A binder for this site on a SnoaL-like domain-containing protein has to cope with mixed chemistry. Hydrophobic side chains on a helix and neighbouring strands lie among arginines, glutamines and exposed loops, so the problem is to cover the greasy patches while leaving polar groups a partner or access to water.

The target sequence: MSMDTDPIRRFLHTQAACWNAGDKAGFLSAYREAAPAGLTIEYVGQPASDGWPVLDAMWARQNAAIAIEEVALIVNGNEAACHNRNLVRGTERAIETIELYRFDSEGRLAVRYFIARP

The starting nanobody (VHH): EVQLLESGGGEVQPGGSLRLSCAASGFTVSKNFMSWYRQAPGKQREWVSTIDEDGKIAYAESVKGRFTISRDNAKNTLYLQMSSLRAEDTAVYYCAKLPSEDEGYVYLFFPYWGQGTLVTVKP

Computed backbone of the complex, before any changes:
Amino acid sequence: MSMDTDPIRRFLHTQAACWNAGDKAGFLSAYREAAPAGLTIEYVGQPASDGWPVLDAMWARQNAAIAIEEVALIVNGNEAACHNRNLVRGTERAIETIELYRFDSEGRLAVRYFIARP
Amino acid sequence: EVQLLESGGGEVQPGGSLRLSCAASGFTVSKNFMSWYRQAPGKQREWVSTIDEDGKIAYAESVKGRFTISRDNAKNTLYLQMSSLRAEDTAVYYCAKLPSEDEGYVYLFFPYWGQGTLVTVKP
């Protein structure tokens, strides 16, 4: 039985649980612990940018409407790939994402979001 | 520019009725998923009702049979008719639009929100 002792797996599960529980402080704290030297976020198809304003905007605009369901998570070394189903509350609508997480040796985290295009 | 302007909130006695309006500009209400949400003091914003592009309607269990979502295409306006109001319906009510796929895939996550209108059901 796989244990949730891997720091990367624990971070990814913690931030998603905080999101679903409406715990903004816990959500941001998980990212601060994971990315002490900096966070970048890229929506593939647009330039990567400073991740902290992106997380704040993501919470403000989406948290009430979106619940996260993890479909698959693979951690390999300092990288992780996650398939999430992002459920629009009160509907049958779901938005599929593949999310890539890369941690470097200097404490930086880079996140890339692939979102299905119609 | 997408804009959503809620109105129609106010104080009401238990068992009373109110109709909320959400005047929309910058997009066509009937071609989009439109929703009502509400937020009671100290609580997370919660979903109330949705009408989709095809006119399919869904309601949160707590409001079924008491609230009716509708739209007026000529006025580009979304409505929430509330009846049999209870103290627990006291909240700020928000109109929301999901981004269309025309606005790019990133915007599929980012609902557009109005400023909200306060509904107070007296004890």
């Amino acid at each position: 039985m796989s244990m949730d002792t891997d720091p990367i797996r624990r971070f990814l599960h913690t931030q998603a649980a905080c999101w679903n529980a409406g715990d903004k402080a816990g959500f941001l704290s998980a990212y601060r612990e994971a990315a002490p030297a900096g966070l970048t976020i890229e929506y593939v198809g647009q330039p990567a940018s400073d991740g902290w304003p992106v997380l704040d905007a993501m919470w403000a605009r989406q948290n009430a409407a979106i619940a996260i369901e993890e479909v698959a998570l693979i951690v390999n070394g300092n990288e992780a790939a996650c398939h999430n189903r992002n459920l629009v509350r009160g509907t049958e609508r779901a938005i599929e994402t593949i999310e890539l997480y890369r941690f470097d040796s200097e404490g930086r985290l880079a996140v890339r979001y692939f979102i299905a295009r119609p | 520019e997408v804009q959503l302007l809620e109105s129609g909130g106010g104080e009401v006695q238990p068992g009373g009725s109110l109709r909320l309006s959400c005047a929309a500009s910058g997009f066509t209400v009937s071609k989009n998923f439109m929703s009502w949400y509400r937020q009671a003091p100290g609580k997370q914003r919660e979903w109330v009702s949705t009408i989709d592009e095809d006119g399919k309607i869904a309601y949160a269990e707590s409001v079924k049979g008491r609230f009716t979502i509708s739209r007026d295409n000529a006025k580009n306006t979304l409505y929430l008719q509330m009846s049999s109001l209870r103290a627990e319906d006291t909240a700020v009510y928000y109109c929301a639009k999901l981004p269309s796929e025309d606005e790019g895939y990133v915007y599929l996550f980012f609902p557009y929100w109005g400023q909200g209108t306060l509904v107070t059901v007296k004890p």

The structures were computed, and every outcome below is a prediction from a modelled interface, not a measurement. Numbering is sequential along each chain, with no antibody scheme. Each trial made substitutions in the baseline, the best nanobody up to that point.

## Trial 1: Y105S

In the binder's CDR3 loop, Y105 hydrogen-bonded to the backbone of target V44 and rested against I115. Shortening it to serine was predicted to be neutral. S105 had no lasting contact, which suggests that the tyrosine's interactions were dispensable here. The starting design remained the baseline.

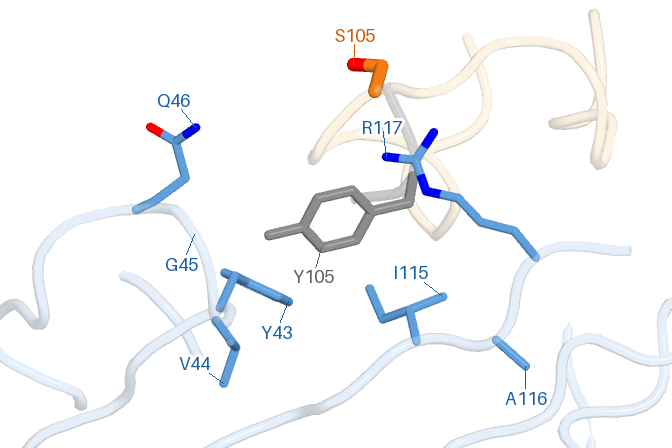
Y105S near target V44 and I115, with the old side chain in gray, the new one in orange and target residues in blue. These views use one predicted model apiece and draw its polar contacts as dashes; the text goes by what most predictions agree on, which may be fewer bonds.

## Trial 2: P111Y and Y112D

Further along CDR3, P111 made a backbone hydrogen bond to target R61 and lay against Q62, while binder Y112 grazed that arginine. The two substitutions left predicted binding about level and were not kept. Y111 retained the bond and reached target A65 and V88, and D112 formed a salt bridge with target R61. The cost of desolvating the charges may have offset their attraction.

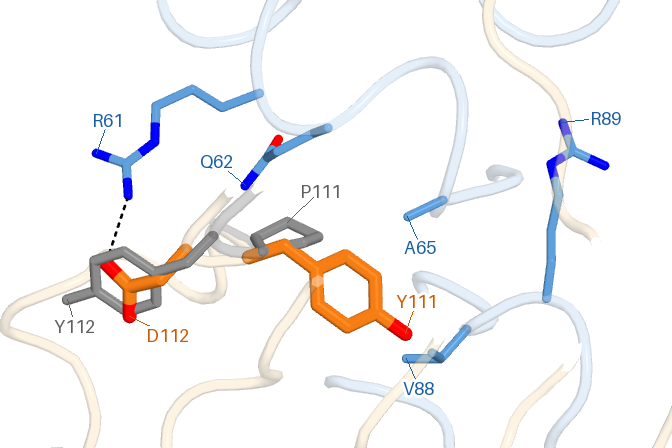
P111Y and Y112D beside target R61, Q62, A65 and V88.

## Trial 3: T50Y

T50 in CDR2 only brushed target T91. Tyrosine made no appreciable difference to the prediction, so the baseline stood. The ring sat more fully against T91, but covering that small polar residue apparently added little.

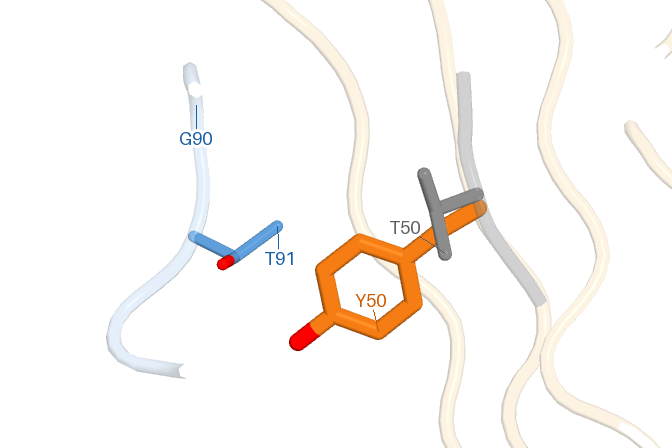
T50Y next to target G90 and T91.

## Trial 4: F33W

F33 in CDR1 leaned on target R93. Tryptophan was predicted to be deleterious and was dropped. The complex could not be modelled reliably, so crowding by the larger ring is only a possible explanation.

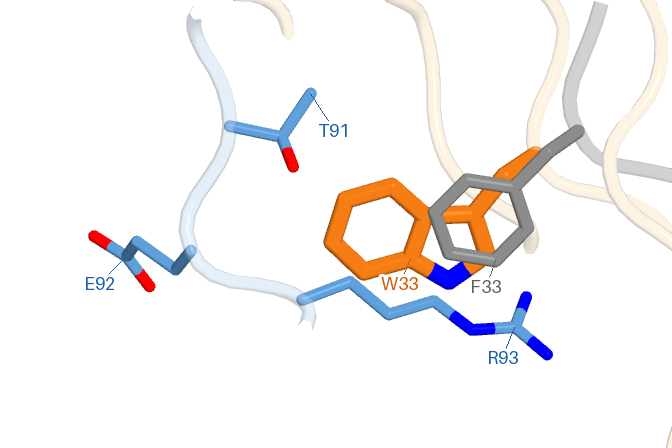
F33W with target T91, E92 and R93.

## Trial 5: D52E and V106Y

Neither D52 in CDR2 nor V106 in CDR3 touched the target consistently. Together, the substitutions were predicted to be beneficial, and both entered the baseline. E52 just reached target T91, and Y106 settled against target P118. Longer side chains probably helped span the gap, though neither can be credited alone.

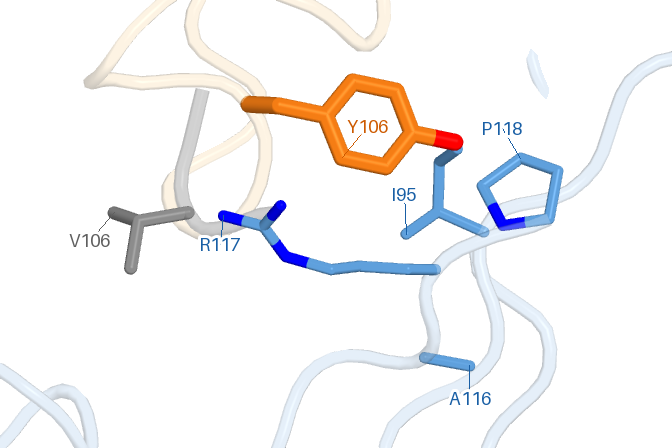
V106Y near target I95 and P118, with the old binder laid onto the new pose.

## Trial 6: L108F

L108 in CDR3 contacted target Y43 and made a backbone hydrogen bond to Q62. Phenylalanine came out neutral in the prediction and was not adopted. Its ring lay against target I95 and I115, and binder F110 gained a backbone bond to target R61. This looks like an even trade of contacts.

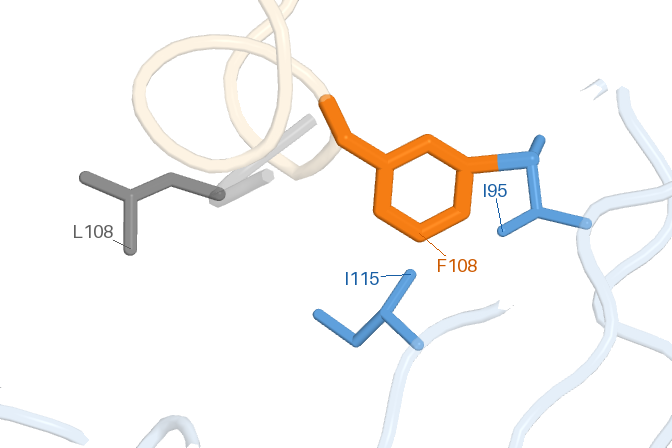
L108F by target I95 and I115, with the old binder overlaid on the new pose.

## Trial 7: F33Y and T50Y

Binder F33 now rested on target T91 and R93, while binder T50 skimmed G90 and T91 in the same target loop. Two tyrosines were predicted to be strongly deleterious, and the baseline held. No trustworthy binding geometry emerged. The earlier neutrality of T50Y casts suspicion on F33Y, but the baseline had changed since then.

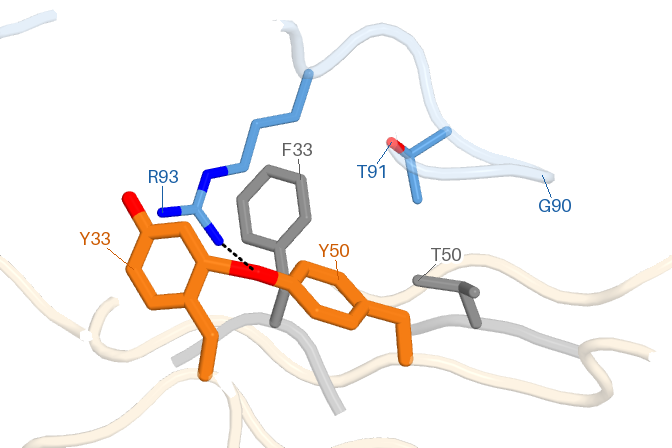
F33Y and T50Y alongside target G90, T91 and R93.

## Trial 8: T50Y and P111W

Binder T50 lightly touched target G90 and T91, and P111 engaged target R61 and Q62. The predicted effect of replacing both was neutral, so neither substitution was retained. Y50 covered target T91, while W111 kept the backbone bond to R61 and met target A65 and V88. Binder Y106 and F110 gained contacts too, showing that a busier interface need not rank higher.

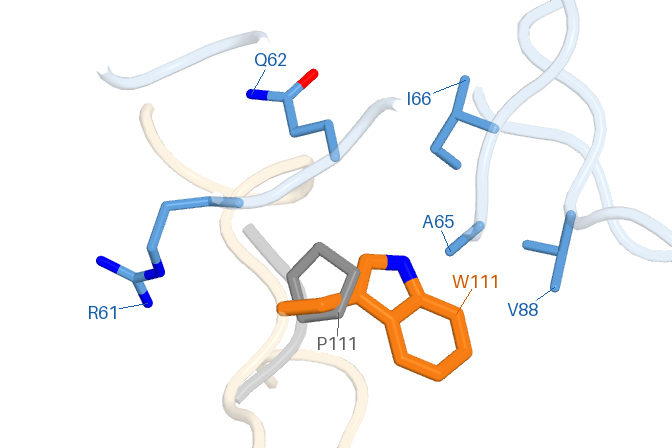
P111W among target R61, Q62, A65 and V88.

## Trial 9: E101Y and Y107H

In CDR3, E101 had no stable partner and Y107 grazed target I115. This pair was predicted to be neutral, leaving the baseline alone. Y101 lay against target R117 and P118, whereas H107 held no contact. Elsewhere, binder Y106 reached target Q46, and framework Q44 lost its hydrogen bond to target N63. Gains and losses may have cancelled.

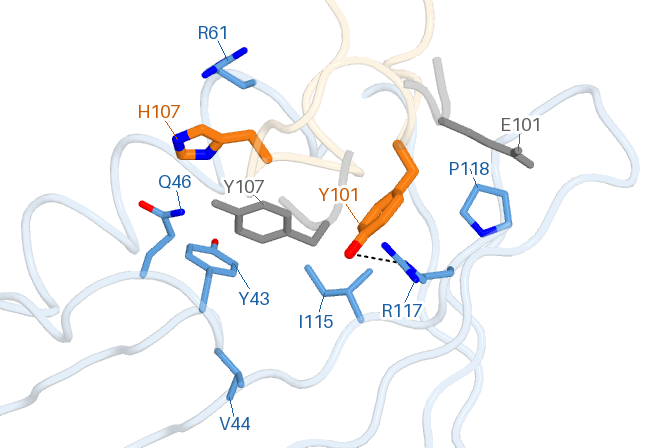
E101Y and Y107H with target Q46, I115, R117 and P118.

## Trial 10: F33L

Leucine replaced the CDR1 phenylalanine that sat against target T91 and R93. The substitution was predicted to be strongly beneficial and joined the baseline. L33 touched the same residues, and binder Q44 lost its bond to target N63, so the contacts do not explain the gain. A smaller aliphatic side chain may fit this loop better than the aromatic rings tried.

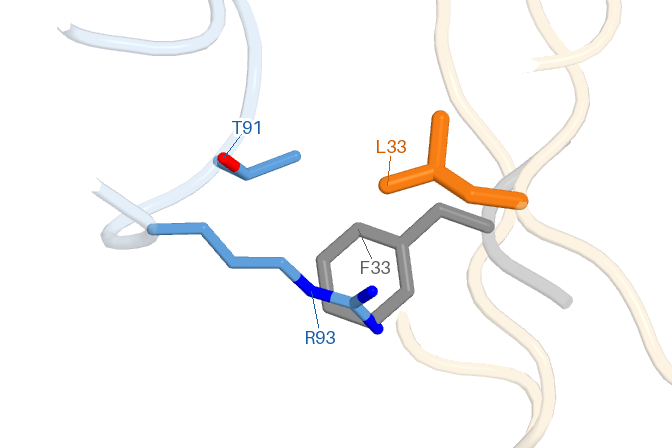
F33L against target T91 and R93.

## Trial 11: P111A

In this baseline, binder P111 nestled against target R61 and Q62. Alanine was predicted to be deleterious and was set aside. A111 made only glancing contact with R61, although binder E101 gained contact with target P118. Losing the proline ring probably cost both packing and backbone restraint.

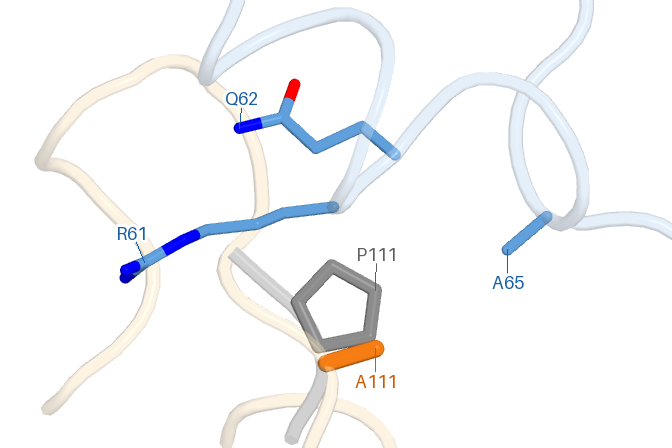
P111A beside target R61, Q62 and A65.

## Trial 12: F109N

F109 in CDR3 lay on target I95 and made a backbone hydrogen bond to Q62. Asparagine was predicted to be beneficial and was carried forward. N109 itself only brushed target R61, but binder Y105 took over the contact with I95, and binder L108 met target A57 and M58. Removing the ring seems to have let its neighbours settle more favourably.

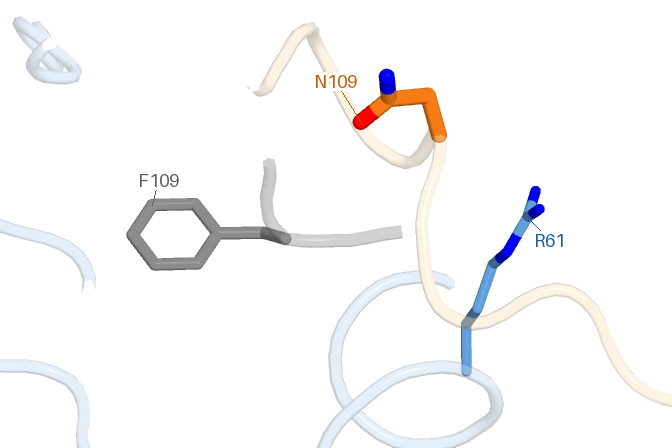
F109N near target R61, with the old binder laid onto the new pose.

## Trial 13: L108F and P111L

Binder L108 now covered target A57 and M58, and binder P111 fitted against target R61, Q62 and A65. Both made backbone bonds to R61. Predicted to be deleterious, the pair was not kept. F108 turned to target Y43, L111 kept its bond but packed only against A65, and binder F110 lost its backbone bond to Q62. Either substitution could have loosened the fit along the helix.

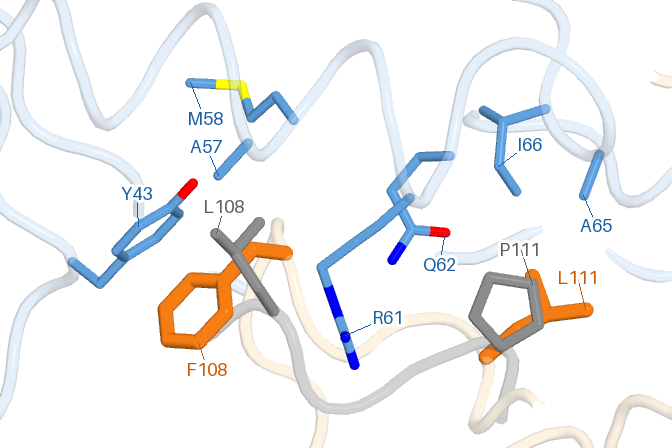
L108F and P111L with target Y43, A57, M58, R61 and A65.

## Trial 14: P111L

Here leucine alone replaced the binder proline that contacted target R61, Q62 and A65. It was predicted to be deleterious, and proline stayed. L111 held on to A65 but lost the rest, including the backbone bond to R61. Hydrophobicity alone was apparently not enough at this position.

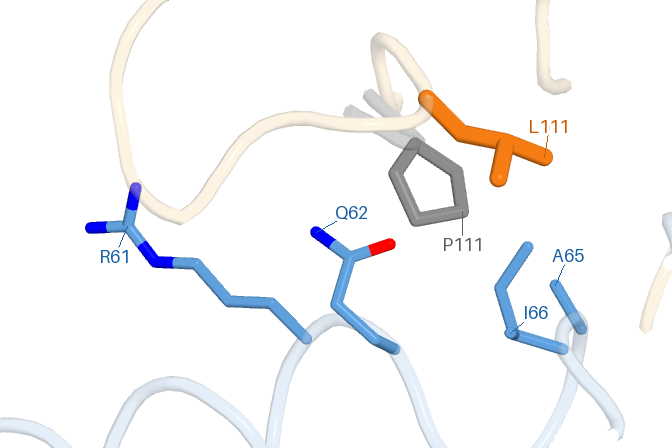
P111L next to target R61, Q62, A65 and I66.

## Trial 15: F110H and P111E

Binder F110 sat among target Q62, I66 and I95, with a backbone bond to Q62, while P111 lay on the target helix at R61, Q62 and A65. The predicted effect was strongly deleterious, and the baseline stood. The nanobody shifted: H110 rested on R61 and bonded to its backbone, and E111 scarcely reached it. Binder L98 lost target V88, and L108 left target A57 and M58. Polar replacements probably suited this partly hydrophobic patch poorly.

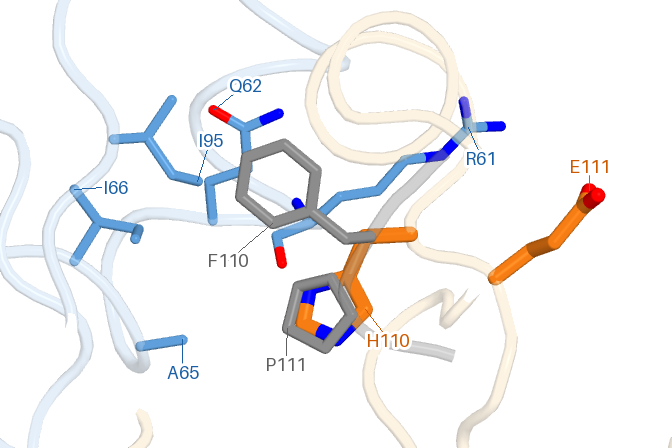
F110H and P111E among target R61, Q62, I66 and I95.

## Trial 16: N109F and P111D

Binder N109 grazed target R61, and P111 held its backbone bond and packing on the target helix. Restoring phenylalanine while adding aspartate was predicted to be strongly deleterious, so neither was retained. F109 only skimmed target M58, R61 and Q62, D111 had no steady partner, and binder L108 lost its hold on target A57 and R61. Both substitutions may have contributed, since one undid an earlier gain.

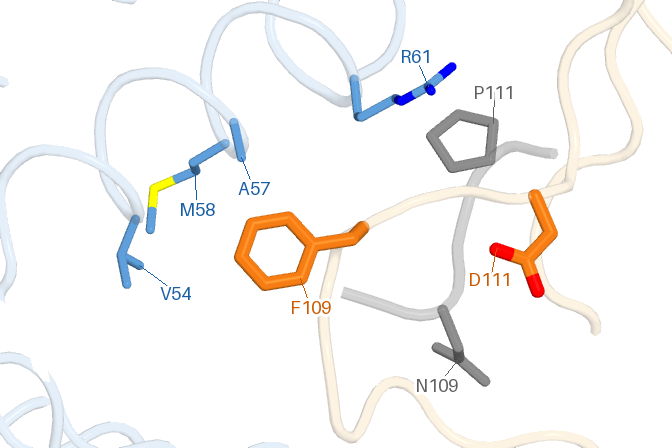
N109F and P111D near target A57, M58 and R61, with the old binder overlaid on the new pose.

## Trial 17: L33I and N109P

Binder L33 rested against target T91 and R93, while N109 lightly touched target R61. The combination was predicted to be strongly deleterious and was discarded. I33 kept the same partners, and P109 reached target I95. Binder L108, however, traded target A57, M58 and R61 for I115 and a backbone bond to Q62. Proline may have reshaped CDR3, though a cost from isoleucine's branching cannot be excluded.

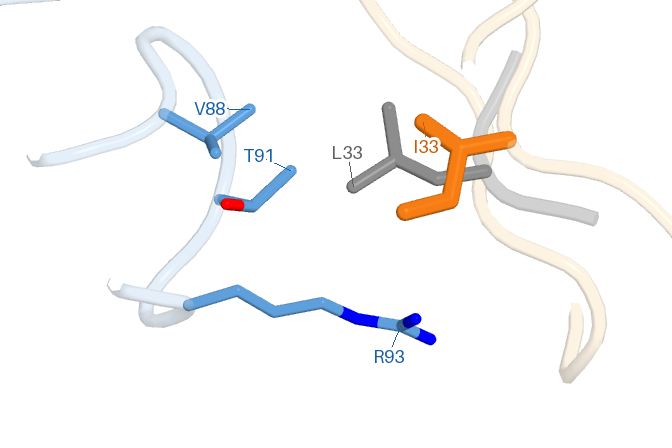
L33I beside target V88, T91 and R93.

## Trial 18: P111E

Glutamate alone replaced binder P111, which touched target R61, Q62 and A65. The prediction was strongly deleterious, and the baseline was unchanged. E111 found no lasting contact despite the nearby arginine, and binder L108 and F110 lost their backbone bonds to the target helix. A flexible, charged residue probably unsettled this whole stretch of CDR3.

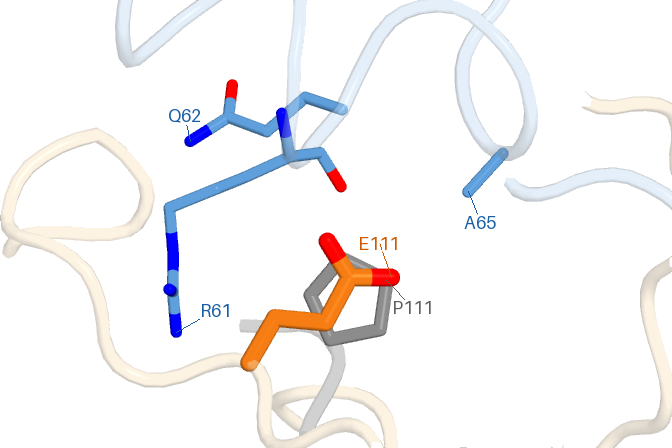
P111E with target R61, Q62 and A65.

## What the target wants from a binder

The best design came from trial 12. It carried F33L, D52E, V106Y and F109N, had a confidently modelled interface, and was predicted to bind far better than the start.

Its sequence: EVQLLESGGGEVQPGGSLRLSCAASGFTVSKNLMSWYRQAPGKQREWVSTIEEDGKIAYAESVKGRFTISRDNAKNTLYLQMSSLRAEDTAVYYCAKLPSEDEGYYYLNFPYWGQGTLVTVKP

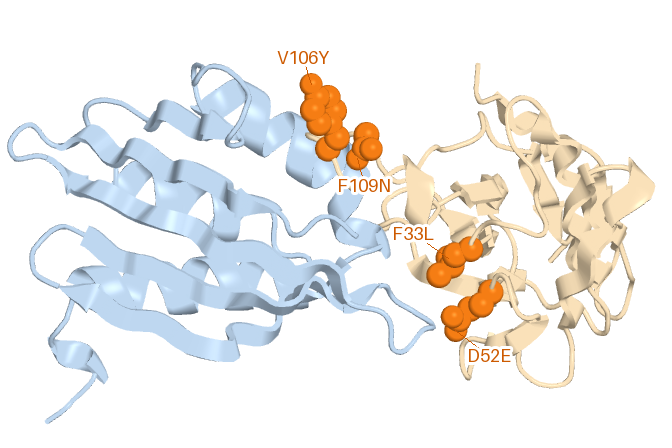
The final complex, with the target in pale blue, the binder in pale orange and side chains that differ from the start as orange spheres.

The predictions favour a CDR3 that lies along the target helix and makes backbone hydrogen bonds to R61 and Q62. In the best design, binder L108 covered target A57 and M58, F110 set an aromatic ring against target I66 and I95, and P111 fitted beside target A65. At binder position 109, asparagine was preferred to phenylalanine, apparently for its effect on neighbours. Framework Y37, R45, W47 and W113 also contacted the target but were never varied.

Facing the target's T91 and R93, the predictions favour leucine at binder position 33 over an aromatic ring. Nearby, binder E52 and E53 formed salt bridges with R93, although the benefit of E52 was never separated from that of Y106.

Above all, the predictions argue against an acidic residue at binder position 111, however inviting target R61 looks. Alanine and leucine also fell short there, while tyrosine and tryptophan were merely tolerated in paired substitutions on earlier baselines, leaving proline the best-supported choice.